# Fitting an antibody to a histidine kinase, side chain by side chain

A leucine at the end of a helix is the hub of this site on a histidine kinase from the Rhizobium/Agrobacterium group. In the starting antibody Fv, the heavy chain hydrogen-bonds to its backbone, while side chains from the heavy and light chains gather around it. All structures and outcomes here are computed, and none has been checked by experiment.

Target sequence: MQSIHRPDGDPTLDNAVEAIRPSFDDLVSLANVRVEAAAGPDMPEVFVALARRAESMGWTLDVAEEAIRKLAHELLGARGAFLD

Starting design: VH: QVQLVQSGAEVKKPGASVKVSCKASGYTFLIHAIHWVRQAPGQGLEWMGRIIPKYTTPKYAPRLQDRVTMTRDTSTSTVYMELSSLRSEDTAVYYCARLNLIVLDPKDDPDYWGQGTTVTVSS VL: DVVMTQSPLSLPVTLGQPASISCKSSQSLLNFLGITALNWFQQRPGQSPRRLIYKASNRASGVPDRFSGSGSGTDFTLKISRVEAEDVGVYYCMQAVQYPLTFGQGTRLEIK

This is the structural model for those sequences.
């Protein structure tokens, strides 16, 4: 997985989203995760672990979790041509 | 049933490009990664890259990143792998695969592979 | 890149006897989730690969129980307790801890 960039300048939500996006994309591509649950208030443990990784790089946990929710909403905005 | 069906065999000259298709069915196309893996005759497996159809920025193997492009057509649930500036060492079978490489739920353990597409690059 | 090194590269085995394949990685395959991201694949002659083992030791659905995986960190082993004729093929380990994803060189299993 790619490293999460440390905050540089203002630790805004938008900056956190871009810092976390590469790791979020890697996680979603390597595992079949429940992205819809990540968009909600009760974040699955795998996404809490990603937020904790961002926290270890200097982001606050609240900002990291909200960035992950925003990334999940972006992914959920699309639908496939067929469904199970 | 999940299926990945690839385009047919190709014969190319050095310097040309090849574009292999992989048509997906039986699952939610946009949110699952498709990986491309190739195998030269008598050789091992080499990971080339992956695309998540929702995202516009694929991830490529560094060795190939200057020559490989992965795209998709959401209306046909098809991913494409294009390799340019072909060389004889690009002769291989090319596979697309839907892989869950970190299995969090045992129900999600199945992997799905296309049948392979033989690309031959010869003078 | 994470280098995956398999041994042996060629493994002739008598039917009904055990087989053991080693895979070593150039760095730990333990990810931030506490999961060992090591997969084993089998490729029978003329076929696409299929997964045998995920998370170092979990058998994939439909894989016979004569296949088992073990190991942690950087050292991993695939074992076949009693080799059958249908087990002929090439076996690959693959790491999924970081991009680029990398395979071992493969171990060709043959019946002698």
């Amino acid at each position: 997985m790619q490293s999460i960039h440390r905050p540089d300048g203002d630790p805004t939500l938008d900056n956190a989203v871009e810092a976390i996006r590469p790791s979020f994309d890697d996680l979603v591509s390597l595992a079949n995760v429940r992205v819809e649950a990540a968009a909600g208030p009760d974040m699955p443990e795998v996404f809490v672990a990603l937020a904790r990784r961002a926290e270890s790089m200097g982001w606050t946990l609240d900002v990291a979790e909200e960035a992950i929710r925003k990334l999940a909403h972006e992914l959920l905005g699309a639908r496939g041509a067929f469904l199970d | 049933q999940v299926q990945l069906v690839q385009s047919g065999a190709e014969v190319k000259k050095p310097g040309a490009s090849v574009k292999v298709s992989c048509k997906a069915s039986g699952y939610t196309f946009l949110i699952h990664a498709i990986h491309w893996v190739r195998q030269a005759p008598g050789q091992g497996l080499e990971w080339m890259g992956r695309i998540i159809p929702k995202y516009t920025t694929p991830k490529y193997a560094p060795r190939l990143q200057d020559r490989v492009t992965m795209t998709r057509d959401t209306s046909t649930s098809t991913v494409y792998m294009e390799l340019s500036s072909l060389r004889s060492e690009d002769t291989a079978v090319y596979y697309c695969a839907r892989l869950n490489l970190i299995v969090l739920d045992p129900k999600d353990d199945p992997d799905y592979w296309g049948q392979g597409t033989t690309v031959t690059v010869s003078s | 890149d994470v280098v995956m090194t398999q041994s042996p590269l060629s493994l002739p085995v008598t039917l009904g006897q055990p087989a053991s394949i080693s895979c070593k990685s150039s760095q730990s395959l333990l990810n931030f989730l506490g999961i060992t991201a090591l997969n084993w694949f089998q490729q029978r002659p003329g076929q696409s690969p299929r997964r045998l083992i995920y998370k170092a030791s979990n058998r994939a659905s439909g894989v016979p129980d004569r296949f088992s995986g073990s190991g942690s960190g950087t050292d991993f082993t695939l074992k076949i307790s009693r080799v059958e004729a249908e087990d002929v093929g090439v076996y690959y380990c693959m790491q999924a801890v970081q991009y680029p994803l990398t395979f071992g060189q493969g171990t060709r299993l043959e019946i002698k």

Numbering runs sequentially along each chain, without a standard antibody scheme. Antibody residues are marked heavy or light, and all others belong to the target, including that leucine, L30. Each variant is made from and compared with the working design, the best one so far.

## 1. Light F32V + Y99R

Light F32V + Y99R is predicted to bind more weakly than the starting design, which stays in place. In CDR-L1, light F32 spreads its ring across target M1, A49, L50 and R53, whereas valine reaches only M1. In CDR-L3, light Y99 lies against D26 and L30 and hydrogen-bonds to S29; arginine trades all this for a salt bridge to D26.

The pose shifts, and heavy R50 and heavy K59 lose their own salt bridges to D26. The new charge pair probably cannot repay these losses, though neither mutation is tested alone.

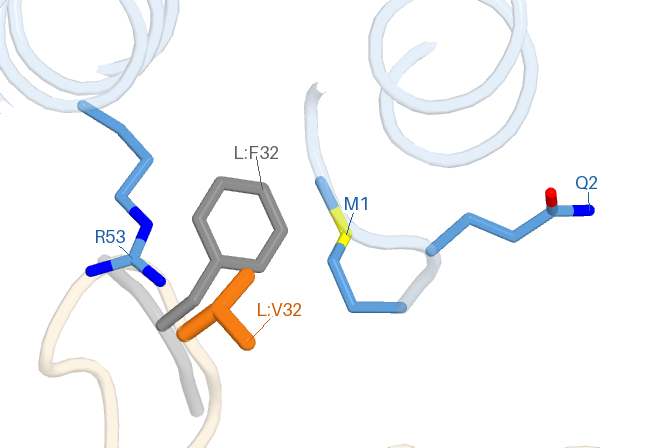
Light F32V near target M1, Q2 and R53, with the old binder laid onto the new pose, the old side chain gray, the new one orange and target residues blue. Dashes in these pictures mark polar contacts in a single prediction; the text follows the consensus of the predictions, so the two can differ.

## 2. Heavy I102L + light Y99F

The calculation favors heavy I102L + light Y99F, and the pair enters the working design. Heavy position 102, in CDR-H3, keeps its backbone hydrogen bond and nonpolar contact with target L30. Leucine branches farther from the backbone than isoleucine, and here it also reaches A31.

Light F99 lacks the hydroxyl that bonded to S29, but its ring still covers D26 and L30. Meanwhile, heavy I52 moves from S29 to D25 and V28. A closer nonpolar fit may explain the gain, with the credit belonging to the pair.

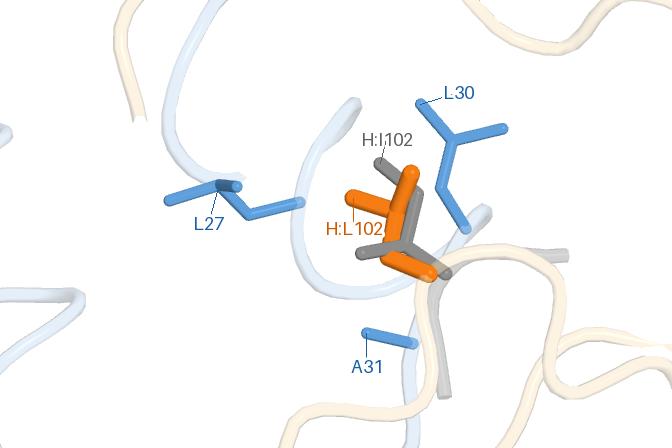
Heavy I102L beside target L27, L30 and A31.

## 3. Heavy H32Y + L102I

Predicted binding is far weaker with heavy H32Y + L102I, and both mutations are dropped. In CDR-H1, tyrosine rests against target N32, which histidine only grazed. Restoring isoleucine at heavy 102 preserves the interactions with L30 but gives up A31.

Around N32, heavy N100 loses its hydrogen bond to the target backbone and heavy D108 loses its close fit. Heavy I52 also leaves D25. The tyrosine's new contact thus comes alongside a loosening of established ones.

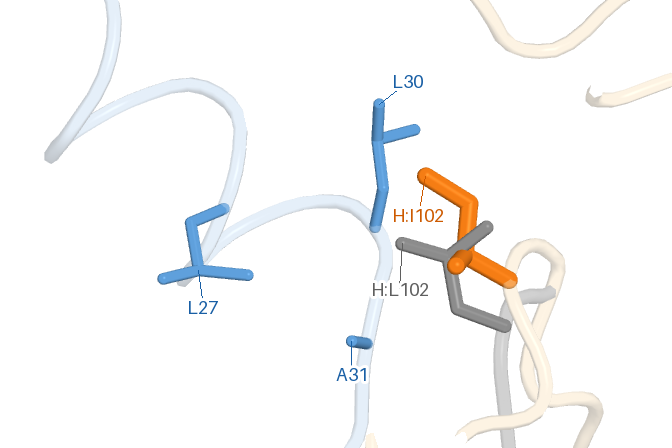
Heavy L102I beside target L27, L30 and A31.

## 4. Heavy I52N + K59Y

Heavy I52N + K59Y is disfavored by the calculation and is not kept. Both positions lie in CDR-H2. Where isoleucine fitted against target D25 and V28, the polar asparagine hardly reaches V28. Tyrosine finds Q2 but sacrifices the lysine's salt bridge to D26.

The hydrogen bonds from heavy R50 to S29 and from heavy D108 to N32 disappear too. Lost nonpolar contact, lost charge pairing or both could account for the result.

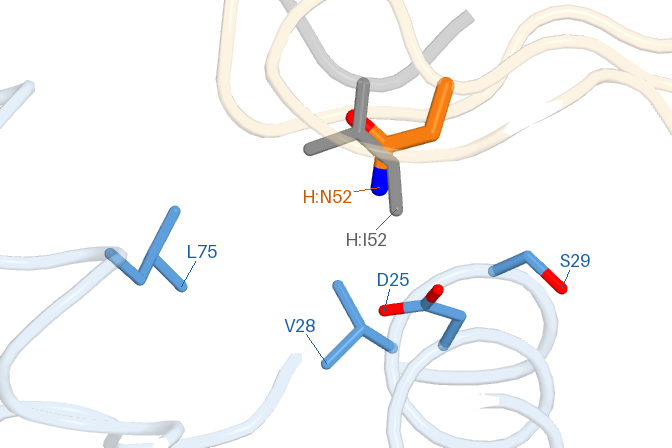
Heavy I52N with target D25, V28, S29 and L75.

## 5. Heavy H32Y

On its own, heavy H32Y is predicted to bind more weakly, so histidine stays. The larger ring again makes fuller contact with target N32, while heavy I52 slips off V28. Accommodating tyrosine may disturb the fit elsewhere.

The penalty is smaller than in variant 3. This suggests that heavy L102I did additional harm there, and that leucine suits that position better, at least when the tyrosine is present.

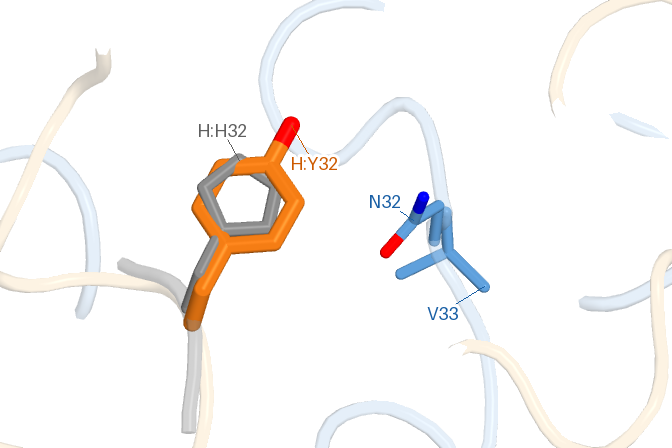
Heavy H32Y next to target N32 and V33.

## 6. Light V97T

Light V97T leaves predicted binding essentially unchanged and is not adopted. This CDR-L3 residue forms a backbone-to-backbone hydrogen bond with target M1 before and after the mutation. Threonine has nearly the shape of valine, and a main-chain interaction is plausibly indifferent to its hydroxyl.

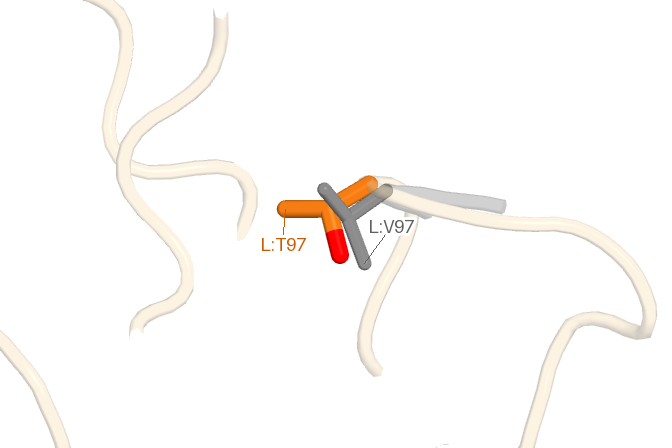
Light V97T, with no target residue close enough to be drawn.

## 7. Heavy R50K

The calculation has no clear preference for or against heavy R50K, so arginine remains. In CDR-H2, either side chain leans against target S29 and hydrogen-bonds to it. A long, positively charged donor seems sufficient, whether it ends in a guanidinium or an amino group.

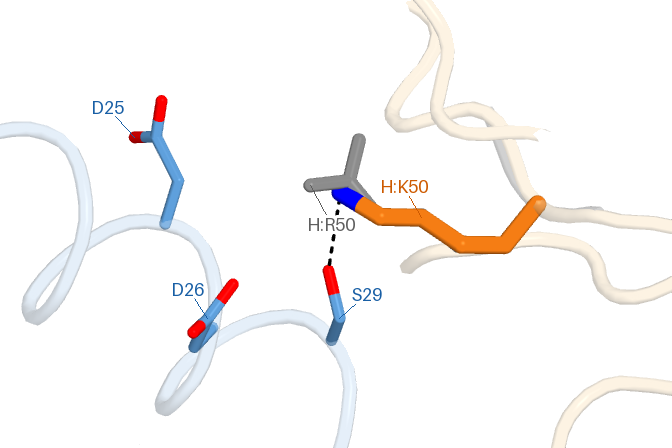
Heavy R50K near target D25, D26 and S29.

## 8. Heavy D108Q

With heavy D108Q, modelled affinity stays about level, and the working design stands. The CDR-H3 aspartate sits against target N32 and hydrogen-bonds to it, while glutamine merely brushes it. Heavy N100 gains contact with A31, which may compensate. Alternatively, the lost bond may be worth little, as is common when water can replace a polar partner.

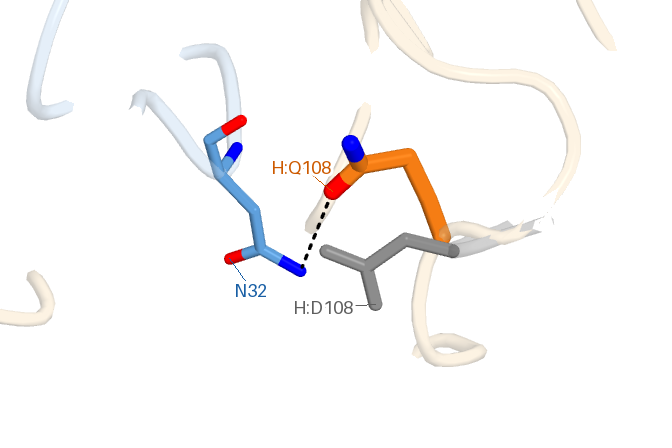
Heavy D108Q beside target N32.

## 9. Heavy N100S

Heavy N100S is predicted to bind more weakly and is set aside. Asparagine at this CDR-H3 position nestles against target N32 and hydrogen-bonds to its backbone. The shorter serine only skims L30, A31 and N32.

The pose shifts, separating heavy A33 and heavy H35 from S29, and a new salt bridge between heavy K54 and E36 does not rescue it. Asparagine's reach appears to help position the antibody in a way that polarity alone cannot.

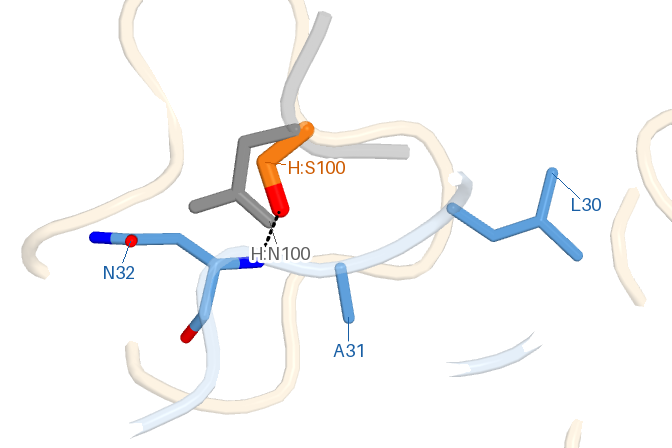
Heavy N100S with target L30, A31 and N32.

## 10. Heavy L101Y

The calculation disfavors heavy L101Y, and leucine is retained. This CDR-H3 position keeps its main-chain hydrogen bond with target L30, and tyrosine adds close contact with the same residue. However, heavy L102 loses A31, which heavy N100 now touches, and heavy I52 loses V28. The bulky ring may win its place at the expense of better-fitting side chains.

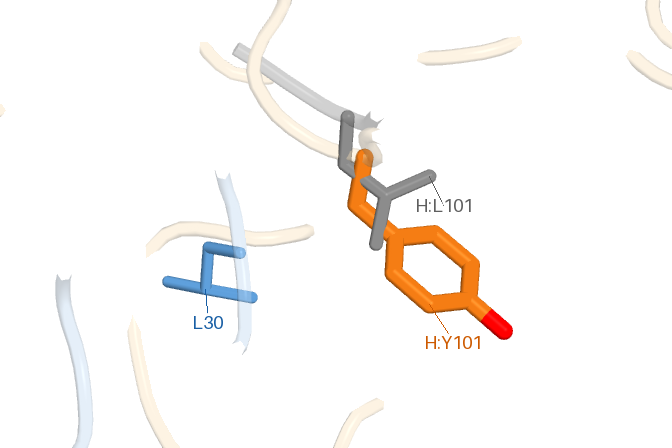
Heavy L101Y next to target L30.

## 11. Light L33I + F99L

Weaker binding is predicted for light L33I + F99L, so neither mutation carries forward. In CDR-L1, isoleucine keeps target V46 and adds A49. In CDR-L3, leucine makes only glancing contact with D26, S29 and L30, where phenylalanine lay firmly against D26 and L30.

The heavy chain also loosens around D25 and S29. Removing the aromatic ring is the likelier cause, in keeping with variant 1, but both variants include a second mutation.

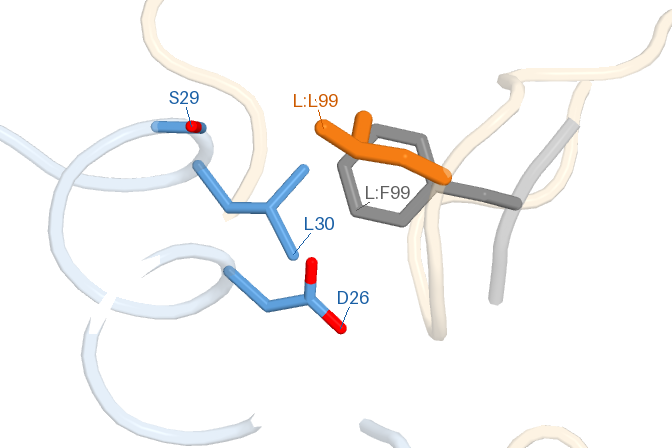
Light F99L near target D26, S29 and L30.

## 12. Heavy H35Y + K54Q

Heavy H35Y + K54Q is disfavored in the calculation, leaving the working design as it is. Tyrosine in CDR-H1 preserves histidine's hydrogen bond to the backbone of target S29. Glutamine in CDR-H2 keeps lysine's contact with L75 and adds hydrogen bonds to the backbone of L75 and A78.

The cost seems to lie elsewhere: heavy I52 leaves D25 and V28, and light L101 leaves L30. Which mutation causes these losses is unresolved.

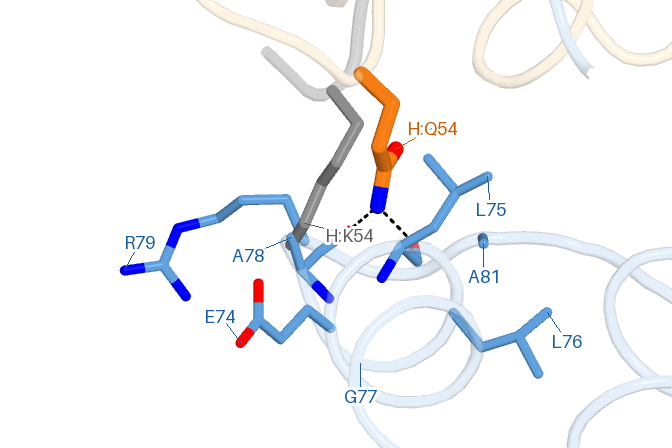
Heavy K54Q by the target stretch that includes L75, L76, G77 and A78.

## 13. Light L101I

Light L101I is expected to bind more weakly and is discarded. Leucine at this CDR-L3 position sits snugly against target L30, but isoleucine scarcely meets it. The pose shifts, taking heavy A33 and heavy H35 away from S29 and heavy I52 away from D25.

New contacts, including one between heavy L30 and target F82, do not make up the difference. Since the two side chains are isomers, shape is probably what matters.

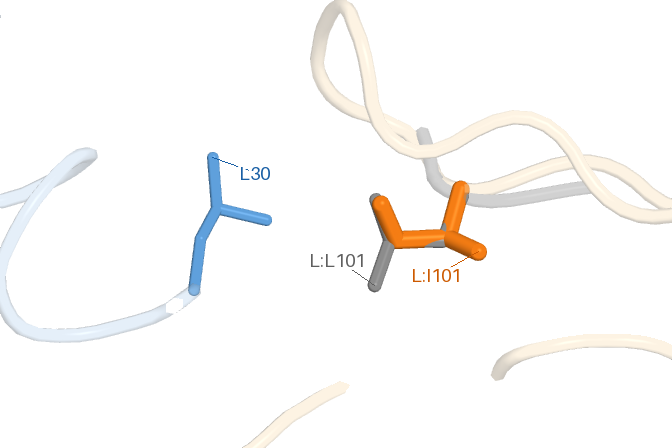
Light L101I beside target L30.

## 14. Heavy I52L + light L101V

Heavy I52L + light L101V lowers predicted affinity, and the pair is not kept. Heavy L52 holds on to target V28 but lets go of D25. The shortened light V101 loses L30 and finds no stable partner.

The antibody shifts, with heavy H35 losing its bond to S29, heavy K54 leaving L75 and heavy Y55 leaving D25. This fits a need for leucine at light 101, although the heavy mutation may contribute.

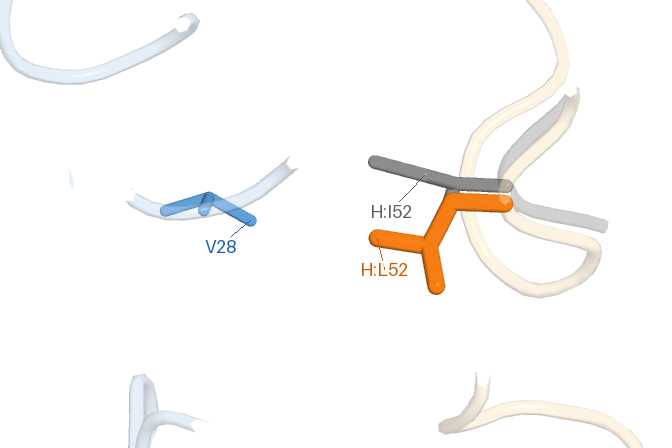
Heavy I52L near target V28, with the old binder laid onto the new pose.

## 15. Heavy K54R

Heavy K54R is predicted to bind more tightly and joins the working design. Like lysine, arginine rests against target L75, but it also hydrogen-bonds to the backbone of L75 and L76. These residues end a helix, where free carbonyl oxygens tend to welcome a positively charged donor.

Glutamine also reached the backbone in this region in variant 12, but with a second mutation and losses elsewhere. Arginine adds its bonds while the rest of the interface holds, which likely explains the gain.

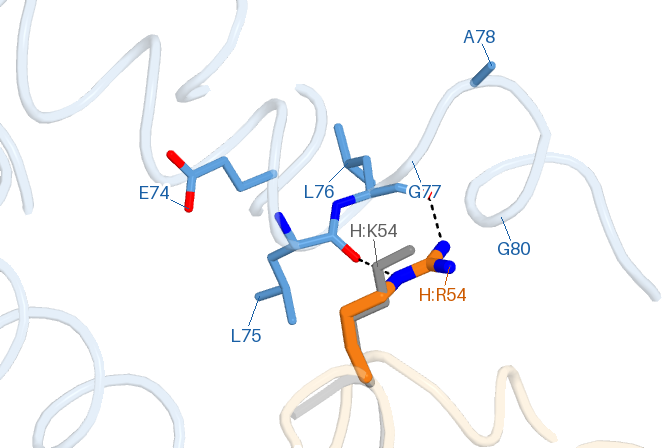
Heavy K54R with target E74, L75, L76, G77, A78 and G80.

## 16. Heavy L104I

Heavy L104I makes no appreciable difference to predicted binding, so leucine stays. This CDR-H3 side chain spans target A31 and V46, while isoleucine retains only V46. Light F32 also loses touch with L27. These lost contacts appear dispensable, at least while a nonpolar group still covers V46.

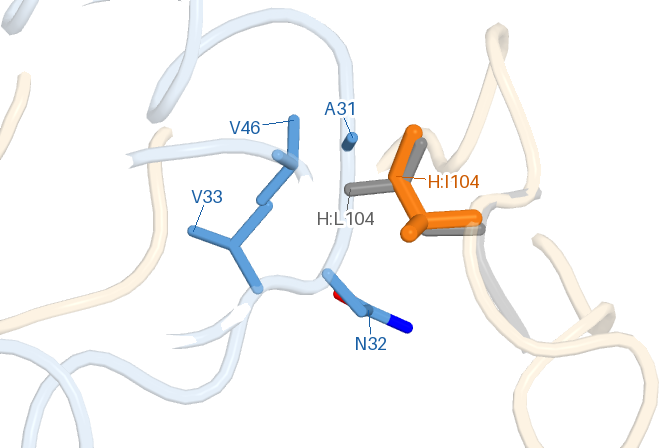
Heavy L104I among target A31, N32, V33 and V46.

## 17. Heavy L104I + light V97T

Together, heavy L104I + light V97T are computed to bind about as well as the working design and are not adopted. Isoleucine again keeps target V46 and gives up A31, while threonine preserves the backbone bond to M1.

Heavy R50 gains a salt bridge to D26, heavy D108 loses its hydrogen bond to N32, and light F32 leaves L27. Two individually neutral mutations remain neutral in combination.

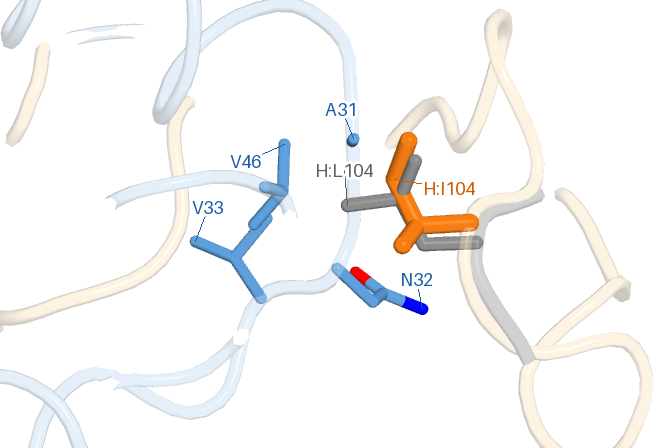
Heavy L104I in the paired variant, with target A31, N32, V33 and V46.

## The final design

The best design overall is variant 15, which carries heavy K54R + heavy I102L + light Y99F. It is predicted to bind far more tightly than the starting design, and its interface is modelled with confidence.

Final sequence: VH: QVQLVQSGAEVKKPGASVKVSCKASGYTFLIHAIHWVRQAPGQGLEWMGRIIPRYTTPKYAPRLQDRVTMTRDTSTSTVYMELSSLRSEDTAVYYCARLNLLVLDPKDDPDYWGQGTTVTVSS VL: DVVMTQSPLSLPVTLGQPASISCKSSQSLLNFLGITALNWFQQRPGQSPRRLIYKASNRASGVPDRFSGSGSGTDFTLKISRVEAEDVGVYYCMQAVQFPLTFGQGTRLEIK

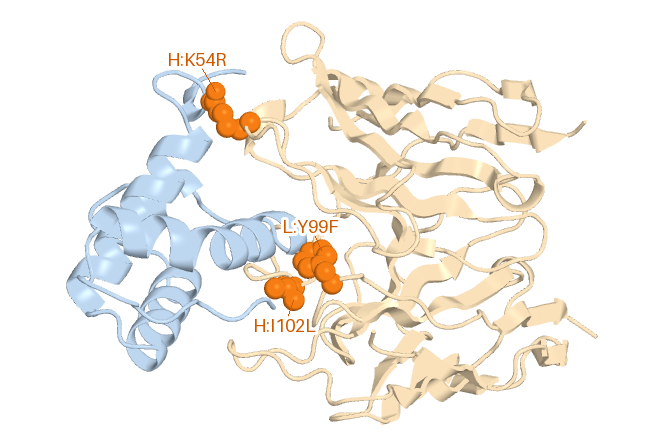
The whole final complex, with the target pale blue, the binder pale orange and the side chains that differ from the start as orange spheres.

## What this target wants from a binder

The predictions favor a closely shaped nonpolar cradle around target L30. Heavy positions 101 and 102 bond to its backbone, with leucine preferred at both. Light 101 also needs leucine's reach, and light 99 appears to suit an aromatic ring that needs no hydroxyl. Nearby, light F32 covers the patch around A49, L50 and R53, while heavy I52 fits against D25 and V28.

Among polar groups, the calculation favors those long enough to meet the target backbone: asparagine at heavy 100 for N32, and arginine at heavy 54 for L75 and L76. The favored design also retains heavy H35 at S29 and the positive charge of heavy K59 opposite D26. There is latitude for lysine at heavy 50, isoleucine at heavy 104, glutamine at heavy 108 and threonine at light 97.

The predictions argue against tyrosine at heavy 32 or heavy 101, serine at heavy 100, and beta-branched side chains at light 101. Paired mutations also caution against removing the rings at light 32 and light 99 or replacing heavy I52. Against this target, a new contact is most promising when the fit along D25 to N32 survives it.